Designing a nanobody against a YolD-like family protein

The target is a YolD-like family protein from Paenibacillus macquariensis: MNAVPKPSGKKSTVSRPKRDDFELEELAEKIGEAKESSKRLRFVVWRNNDLIEGIVTELEPATQRVHIQTRDNGLLKILFIDILRADNIE

The starting nanobody, numbered sequentially rather than by an antibody scheme, is: QVQLQESGGGLVQAGGSLRLSCAASGGTFSKYTMGWFRQAPGKEREFVAASGRTGLVTYYADSVRGRFTISRDNAKNTVYLEMNSLKPEDTAVYYCAASRLRLGRDLKPGDFDFWGQGTQVTVSS

Folding the sequences together gives this model.
Amino acid sequence: MNAVPKPSGKKSTVSRPKRDDFELEELAEKIGEAKESSKRLRFVVWRNNDLIEGIVTELEPATQRVHIQTRDNGLLKILFIDILRADNIE
Amino acid sequence: QVQLQESGGGLVQAGGSLRLSCAASGGTFSKYTMGWFRQAPGKEREFVAASGRTGLVTYYADSVRGRFTISRDNAKNTVYLEMNSLKPEDTAVYYCAASRLRLGRDLKPGDFDFWGQGTQVTVSS
Repeated sequence: MNAVPKPSGKKSTVSRPKRDDFELEELAEKIGEAKESSKRLRFVVWRNNDLIEGIVTELEPATQRVHIQTRDNGLLKILFIDILRADNIE
Repeated sequence: QVQLQESGGGLVQAGGSLRLSCAASGGTFSKYTMGWFRQAPGKEREFVAASGRTGLVTYYADSVRGRFTISRDNAKNTVYLEMNSLKPEDTAVYYCAASRLRLGRDLKPGDFDFWGQGTQVTVSS
């Protein structure tokens, strides 16, 4: 039975791109390594048109969140599954 | 190198819940993929669940998906298996295992290098 979606203020109507387990593990591994080395990454986040750049400060598996310290926007806590890509900047 | 010790097994009625813990010592726990396997009498050891090194990616056998949850706490060097809606067919010795391989589809016992001693889970009807 179809339910009418409630307005959420979201800017995107597209579904989150599907990634297989291998792609997700590669992404998770890259984020984990960047945290250990304090490397800045550039993140593409689902439903966020702005690129997020920052250092991964903590991984929170219980809530599935990645903590990213940015220069301009403070500490962000982003759901792992919403991170579509993480690129090296250095 | 890494040594693993399971705990939390026991006897539980069908429909009940149980939480297994696996404490790791030695080595660098955060570098290992962690898994849970089980072996019922007369059967081969079978995969139950696995967690990638970060804990952000998990994988489950179809028979337990939706009922079991694997998690890890790298600060405490511990991996957990929360088992809900238990069935008699879940009766087995449960083993914690560690691998340096990345989490992937179809992980098998041979992919894991380090094993715990096992903890018995018995689900009565």

All structures, and all judgments of whether an edit helps, harms or preserves binding, are computed rather than measured.

The first mutant changes arginine 53 to leucine and leucine 56 to isoleucine, giving a large predicted loss. Both lie in the nanobody's CDR2 loop, where Arg53 forms a salt bridge with target Glu29 and Leu56 rests on a mostly hydrophobic target patch of Ala28, Leu59, Gln64, Val66 and Phe80. The mutant cannot be placed reliably, so the starting sequence remains the working design.

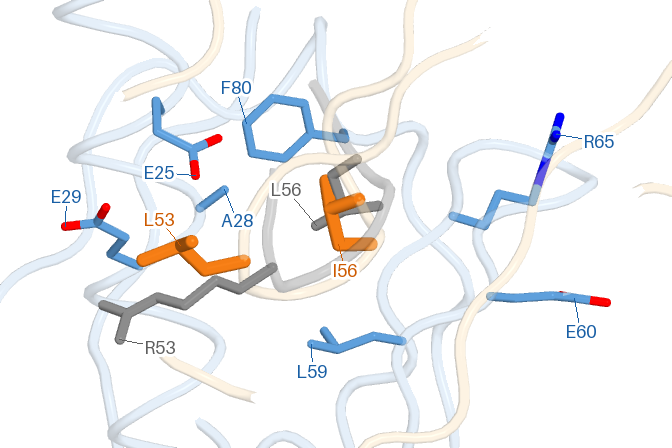
Leucine 56 to isoleucine and arginine 53 to leucine near target Glu29, Leu59 and Phe80, with old side chains gray, new ones orange and target residues blue. Only one of the repeated predictions is pictured each time, with dashes for its possible hydrogen bonds; the description keeps to bonds found in a majority of the models.

Changing arginine 53 to glutamate and leucine 56 to glycine also brings a large predicted loss. The binding geometry is uncertain, but glutamate would plausibly repel target Glu29, and glycine has no side chain to cover the patch.

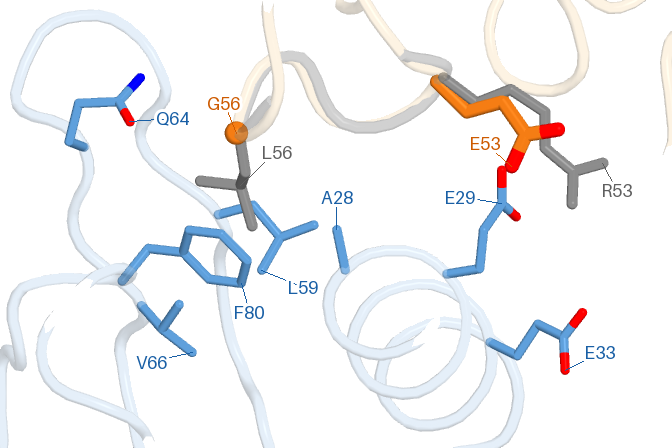
Leucine 56 to glycine and arginine 53 to glutamate, overlaid on the earlier pose near target Glu29 and Phe80.

Threonine 58 to isoleucine, leucine 103 to proline and glycine 104 to arginine together leave predicted binding about the same. In CDR3, Pro103 meets target Glu25 as leucine did, and Arg104 finds no lasting partner. Ile58 in CDR2 only grazes target Gln64. The edits are not kept.

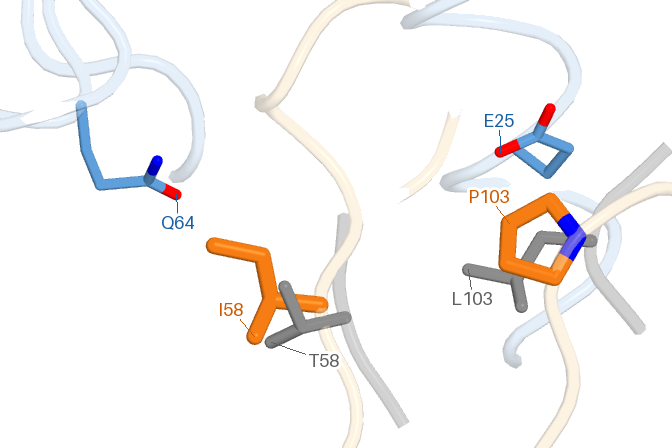
Leucine 103 to proline and threonine 58 to isoleucine, with target Glu25 and Gln64.

Glycine 55 to phenylalanine, alone, produces a large predicted loss. The backbone of Gly55 hydrogen-bonds to target Gln64, whereas the mutant has no dependable placement. This part of CDR2 may need glycine's flexibility or lack room for a ring.

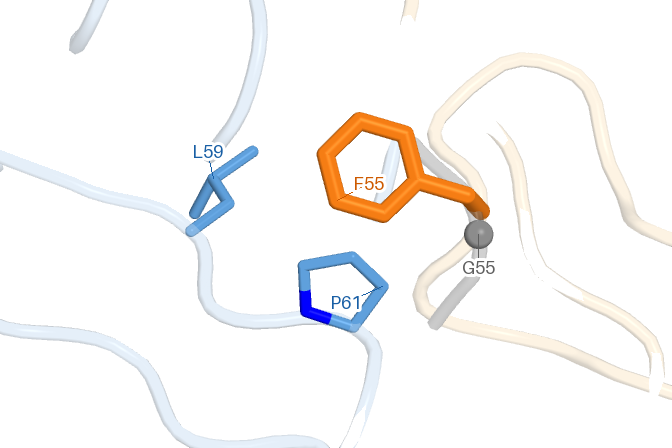
Glycine 55 to phenylalanine beside target Leu59 and Pro61.

The next mutant combines glycine 52 to arginine, arginine 53 to lysine and threonine 54 to tyrosine. It yields a predicted gain and becomes the working design. Arg52 adds a salt bridge to target Glu25, Lys53 preserves the one to Glu29, and Tyr54 extends threonine's contact with target Leu59 to Ala28 and Gly32. Broader coverage of the target helix may outweigh the lost contacts, including the nanobody's Gly55 hydrogen bond, but no single edit can take the credit.

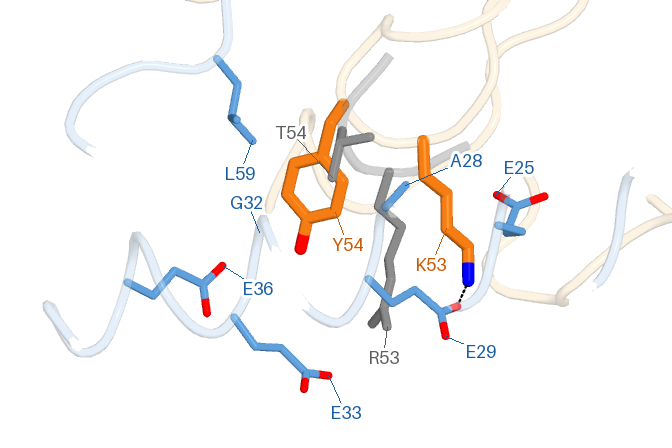
Threonine 54 to tyrosine and arginine 53 to lysine, with target Ala28, Glu29, Gly32 and Leu59.

With leucine 56 to tyrosine and tyrosine 59 to threonine comes another predicted gain, and both edits are carried forward. Leu56 touched target Ala28, Gln64 and Phe80. Tyr56 lies against target Leu59 through Pro61, Gln64 through Val66, and Phe80, and hydrogen-bonds to the backbone of Glu60 and Arg65. A ring with a polar tip seems suited to this hydrophobic patch edged by backbone groups. The nanobody's smaller Thr59 retains a hydrogen bond to target Asp21.

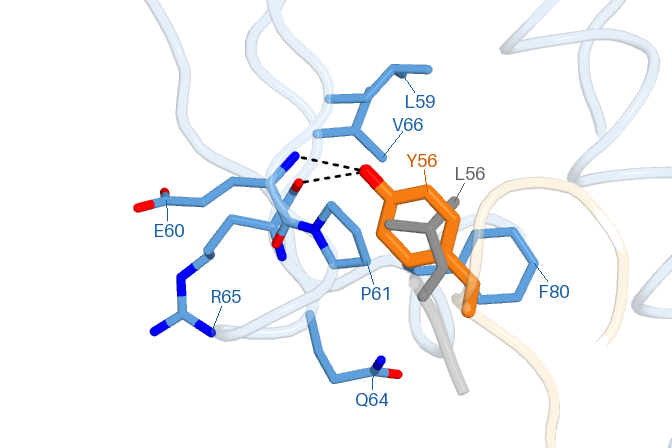
Leucine 56 to tyrosine among target Leu59, Glu60, Arg65 and Phe80.

Lysine 31 to arginine, threonine 33 to phenylalanine and valine 57 to phenylalanine cause a large predicted loss. In CDR1, Arg31 keeps the salt bridge to target Glu36, but Phe33 forfeits a hydrogen bond to target Glu25. In CDR2, Phe57 still meets target Leu24 and Phe80 but leaves Asp21. Either bulky ring could be responsible.

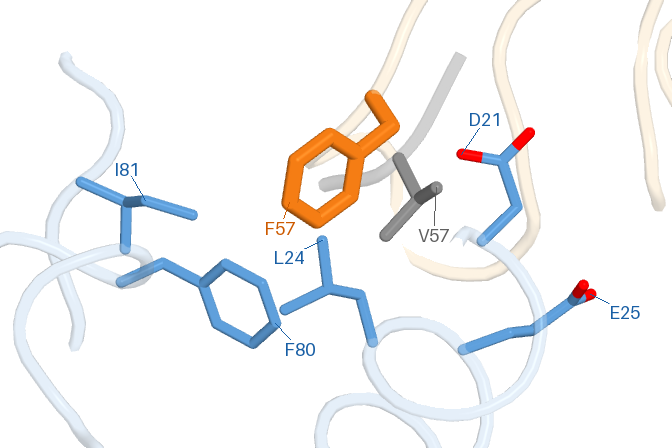
Valine 57 to phenylalanine near target Asp21, Leu24 and Phe80.

Pairing tyrosine 54 to methionine with arginine 105 to proline gives a predicted loss. Met54 touches target Ala28 and Glu29 but gives up Gly32, Leu59 and a hydrogen bond to Glu36. In CDR3, Pro105 loses arginine's salt bridge to target Asp20 and its contact with Phe22. The two effects cannot be separated.

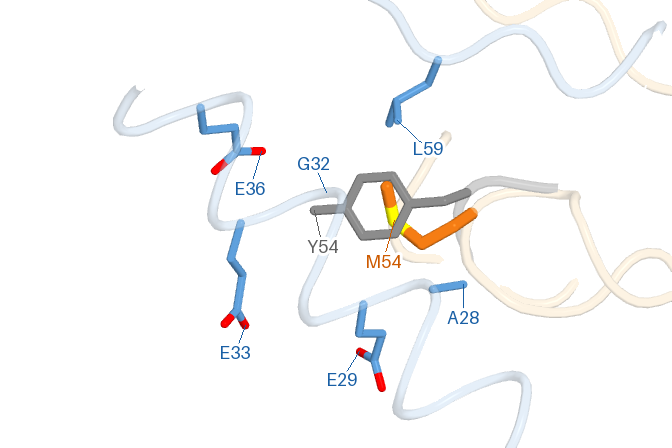
Tyrosine 54 to methionine, with target Glu29, Gly32, Glu36 and Leu59.

For threonine 33 to tyrosine with tyrosine 56 to tryptophan, the predicted loss is large. No trustworthy complex emerges, though the larger side chains may disrupt the hydrogen bonds from Thr33 to target Glu25 and from Tyr56 to the target backbone.

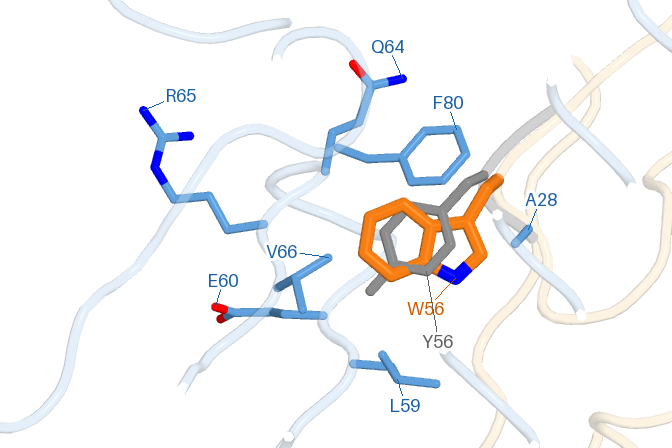
Tyrosine 56 to tryptophan near target Glu60, Arg65 and Phe80.

Tyrosine 54 to isoleucine and tyrosine 56 to lysine likewise lead to a large predicted loss. Both rings that met target Leu59 are gone, and the nanobody's position becomes uncertain. Burying lysine's charge against the hydrophobic patch would probably be costly.

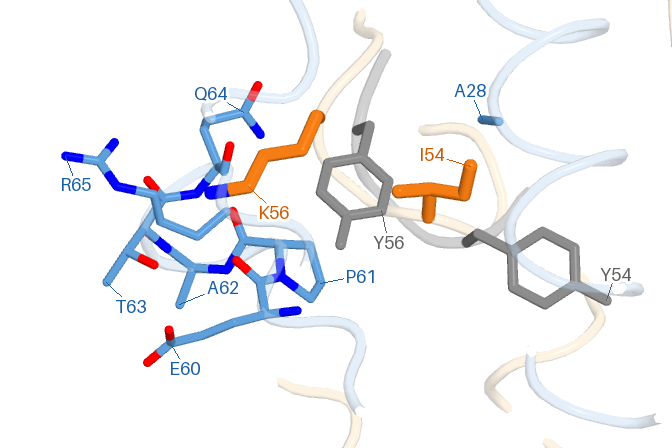
Tyrosine 56 to lysine and tyrosine 54 to isoleucine, overlaid on the earlier pose near target Ala28, Glu60 and Gln64.

Leucine 103 to tyrosine is roughly neutral for predicted binding and is not adopted. Leucine only brushes target Phe22 and Glu25, while tyrosine sits against both and Glu26. Losses elsewhere, including the salt bridge from nanobody Arg105 to target Asp20, may cancel the added packing.

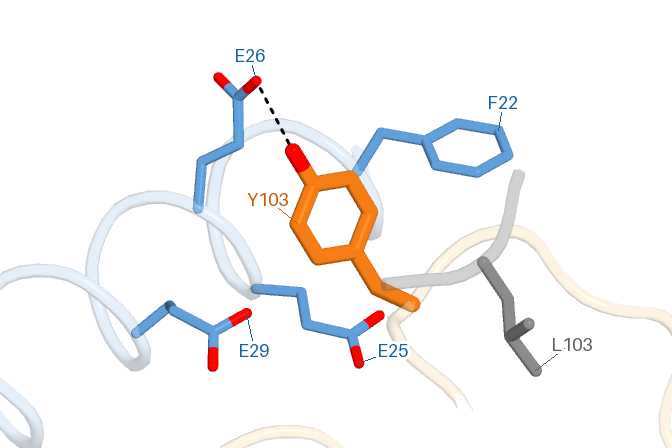
Leucine 103 to tyrosine beside target Phe22, Glu25 and Glu26.

Made on its own, tyrosine 56 to tryptophan results in a large predicted loss. Tryptophan reaches every target residue that tyrosine did, plus Ala28, yet lacks the hydrogen bonds to the Glu60 and Arg65 backbone. Its nanobody neighbors Tyr54 and Val57 also lose contacts. The site appears to reward tyrosine's shape and hydroxyl over sheer bulk.

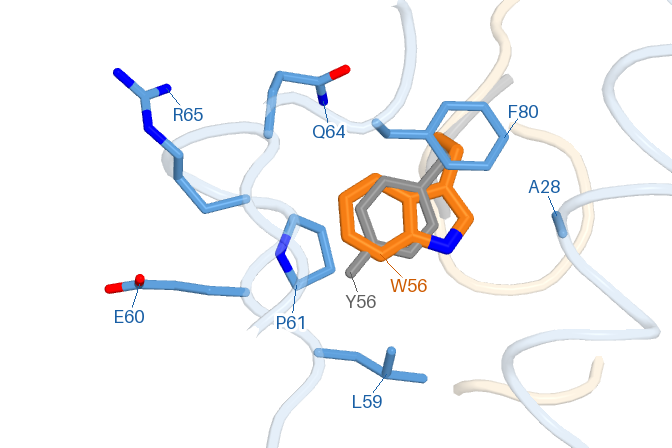
Tyrosine 56 to tryptophan among target Ala28, Glu60, Pro61 and Arg65.

A mutant carrying lysine 53 to proline, tyrosine 56 to methionine and threonine 58 to valine shows a predicted loss. Pro53 touches target Glu25 but cannot form the salt bridge to Glu29. Met56 covers much of the patch without tyrosine's hydrogen bonds, and Val58 stays peripheral. The missing polar interactions are a likely cause.

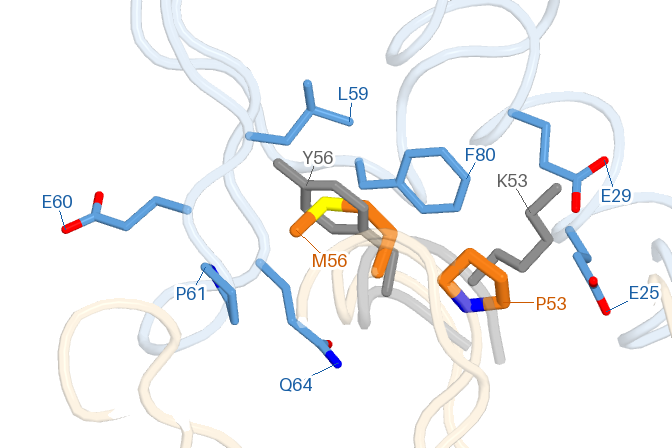
Tyrosine 56 to methionine and lysine 53 to proline, with target Glu25, Glu29, Leu59 and Phe80.

Tyrosine 56 to alanine, threonine 58 to histidine and arginine 102 to asparagine incur a large predicted loss. The new contacts cannot be read with confidence. Alanine presumably leaves the patch uncovered, and neutral asparagine cannot replace the salt bridges from Arg102 in CDR3 to target Glu26 and Glu29.

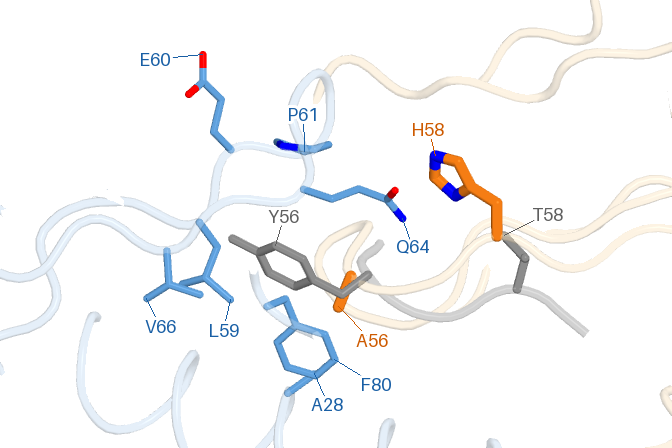
Tyrosine 56 to alanine and threonine 58 to histidine near target Leu59, Gln64 and Phe80.

Changing tyrosine 54 to leucine makes little predicted difference, and the working design keeps tyrosine. Leucine holds on to target Leu59 but gives up Glu29, Gly32 and the hydrogen bond to Glu36. Those extra interactions therefore seem dispensable here, and hydrophobic contact with Leu59 may suffice.

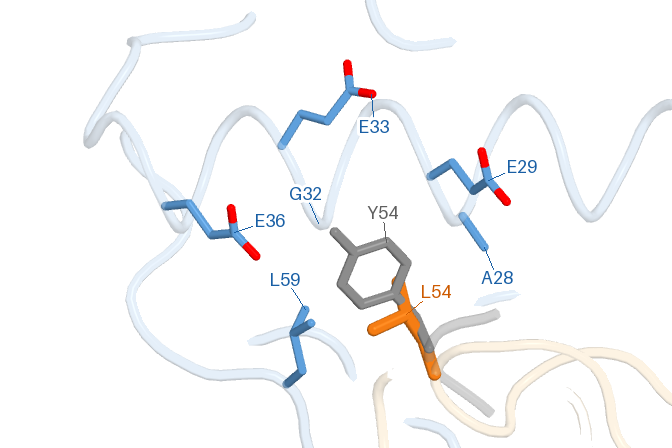
Tyrosine 54 to leucine, with target Gly32, Glu36 and Leu59.

Arginine 52 to glycine, which restores the starting residue, delivers a large predicted gain and enters the working design. Arginine lay against target Asp21 and formed a salt bridge with Glu25, which glycine scarcely reaches. Elsewhere, however, nanobody Ser30 gains a hydrogen bond to target Glu36, the Lys53 backbone gains one to target Glu25, and Tyr54 settles against Glu36. Other polar contacts disappear, so the contacts alone do not explain the size of the gain. Removing a bulky side chain may let CDR2 seat more comfortably.

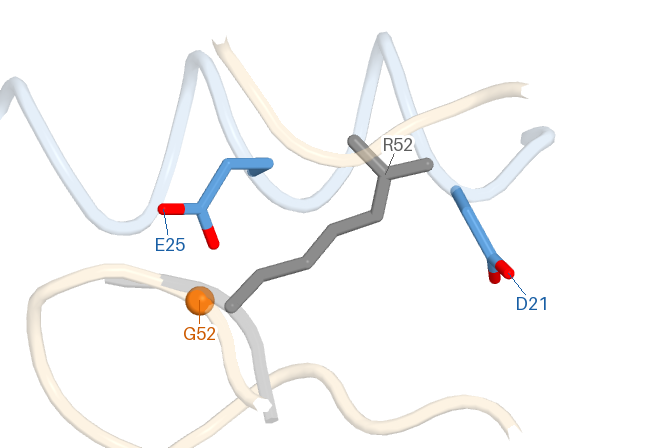
Arginine 52 to glycine beside target Asp21 and Glu25.

Combining glycine 55 to lysine, tyrosine 56 to tryptophan and arginine 102 to lysine gives a large predicted loss. The mutant has no convincing fit to inspect. The result echoes the earlier single edits at nanobody positions 55 and 56, although lysine might also alter Arg102's pairing with target Glu26 and Glu29.

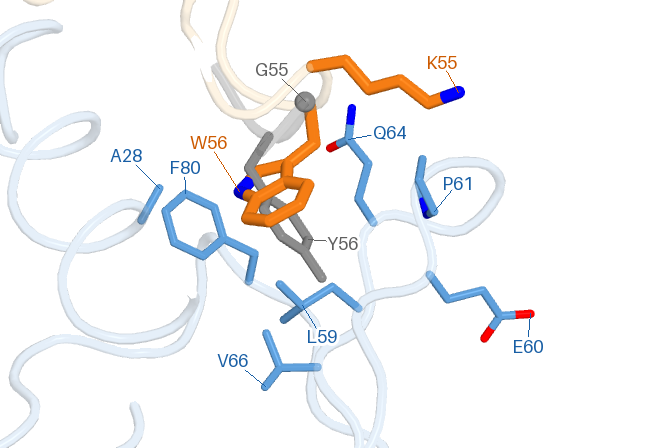
Tyrosine 56 to tryptophan and glycine 55 to lysine near target Pro61, Gln64 and Phe80.

Lysine 53 to arginine and tyrosine 56 to leucine, both reversions, produce a predicted loss. Arg53 keeps lysine's contacts and adds a salt bridge to target Glu33. Leu56 reaches only target Ala28, Leu59 and Phe80 and makes none of tyrosine's hydrogen bonds, so it is the likelier cause.

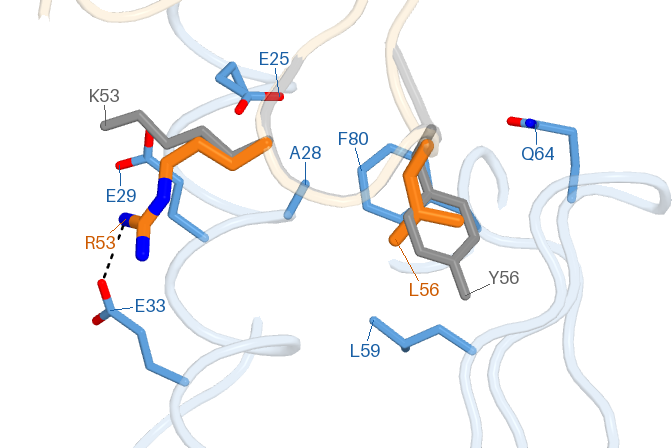
Tyrosine 56 to leucine and lysine 53 to arginine, with target Glu29, Glu33, Leu59 and Phe80.

The best design thus carries arginine 53 to lysine, threonine 54 to tyrosine, leucine 56 to tyrosine and tyrosine 59 to threonine. It shows a large predicted gain over the start, with a confidently modelled interface.

Its sequence is: QVQLQESGGGLVQAGGSLRLSCAASGGTFSKYTMGWFRQAPGKEREFVAASGKYGYVTTYADSVRGRFTISRDNAKNTVYLEMNSLKPEDTAVYYCAASRLRLGRDLKPGDFDFWGQGTQVTVSS

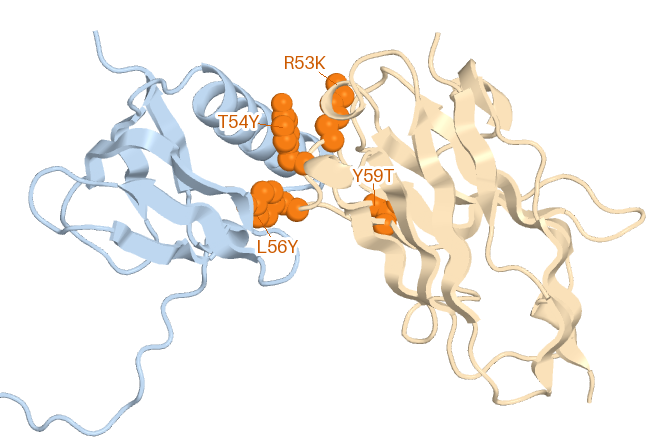
The final complex, with the target pale blue, the nanobody pale orange and side chains that differ from the start as orange spheres.

Against this target, the predictions favor an interface centered on CDR2. Tyrosine is preferred at nanobody position 56, where it covers the patch around target Leu59 and Phe80 and hydrogen-bonds to the Glu60 and Arg65 backbone. Position 54 accepts tyrosine or leucine against target Leu59, and compact Val57 meets target Leu24 and Phe80. Positive side chains at nanobody positions 53 and 102 complement the acidic target helix bearing Glu25, Glu26 and Glu29, while position 103 tolerates varied shapes.

The predictions also favor glycine at nanobody positions 52 and 55. The clearest things to avoid are arginine at 52, phenylalanine at 55 and tryptophan at 56. An extra salt bridge or a larger ring does not appear to pay when it disturbs the fit of this loop.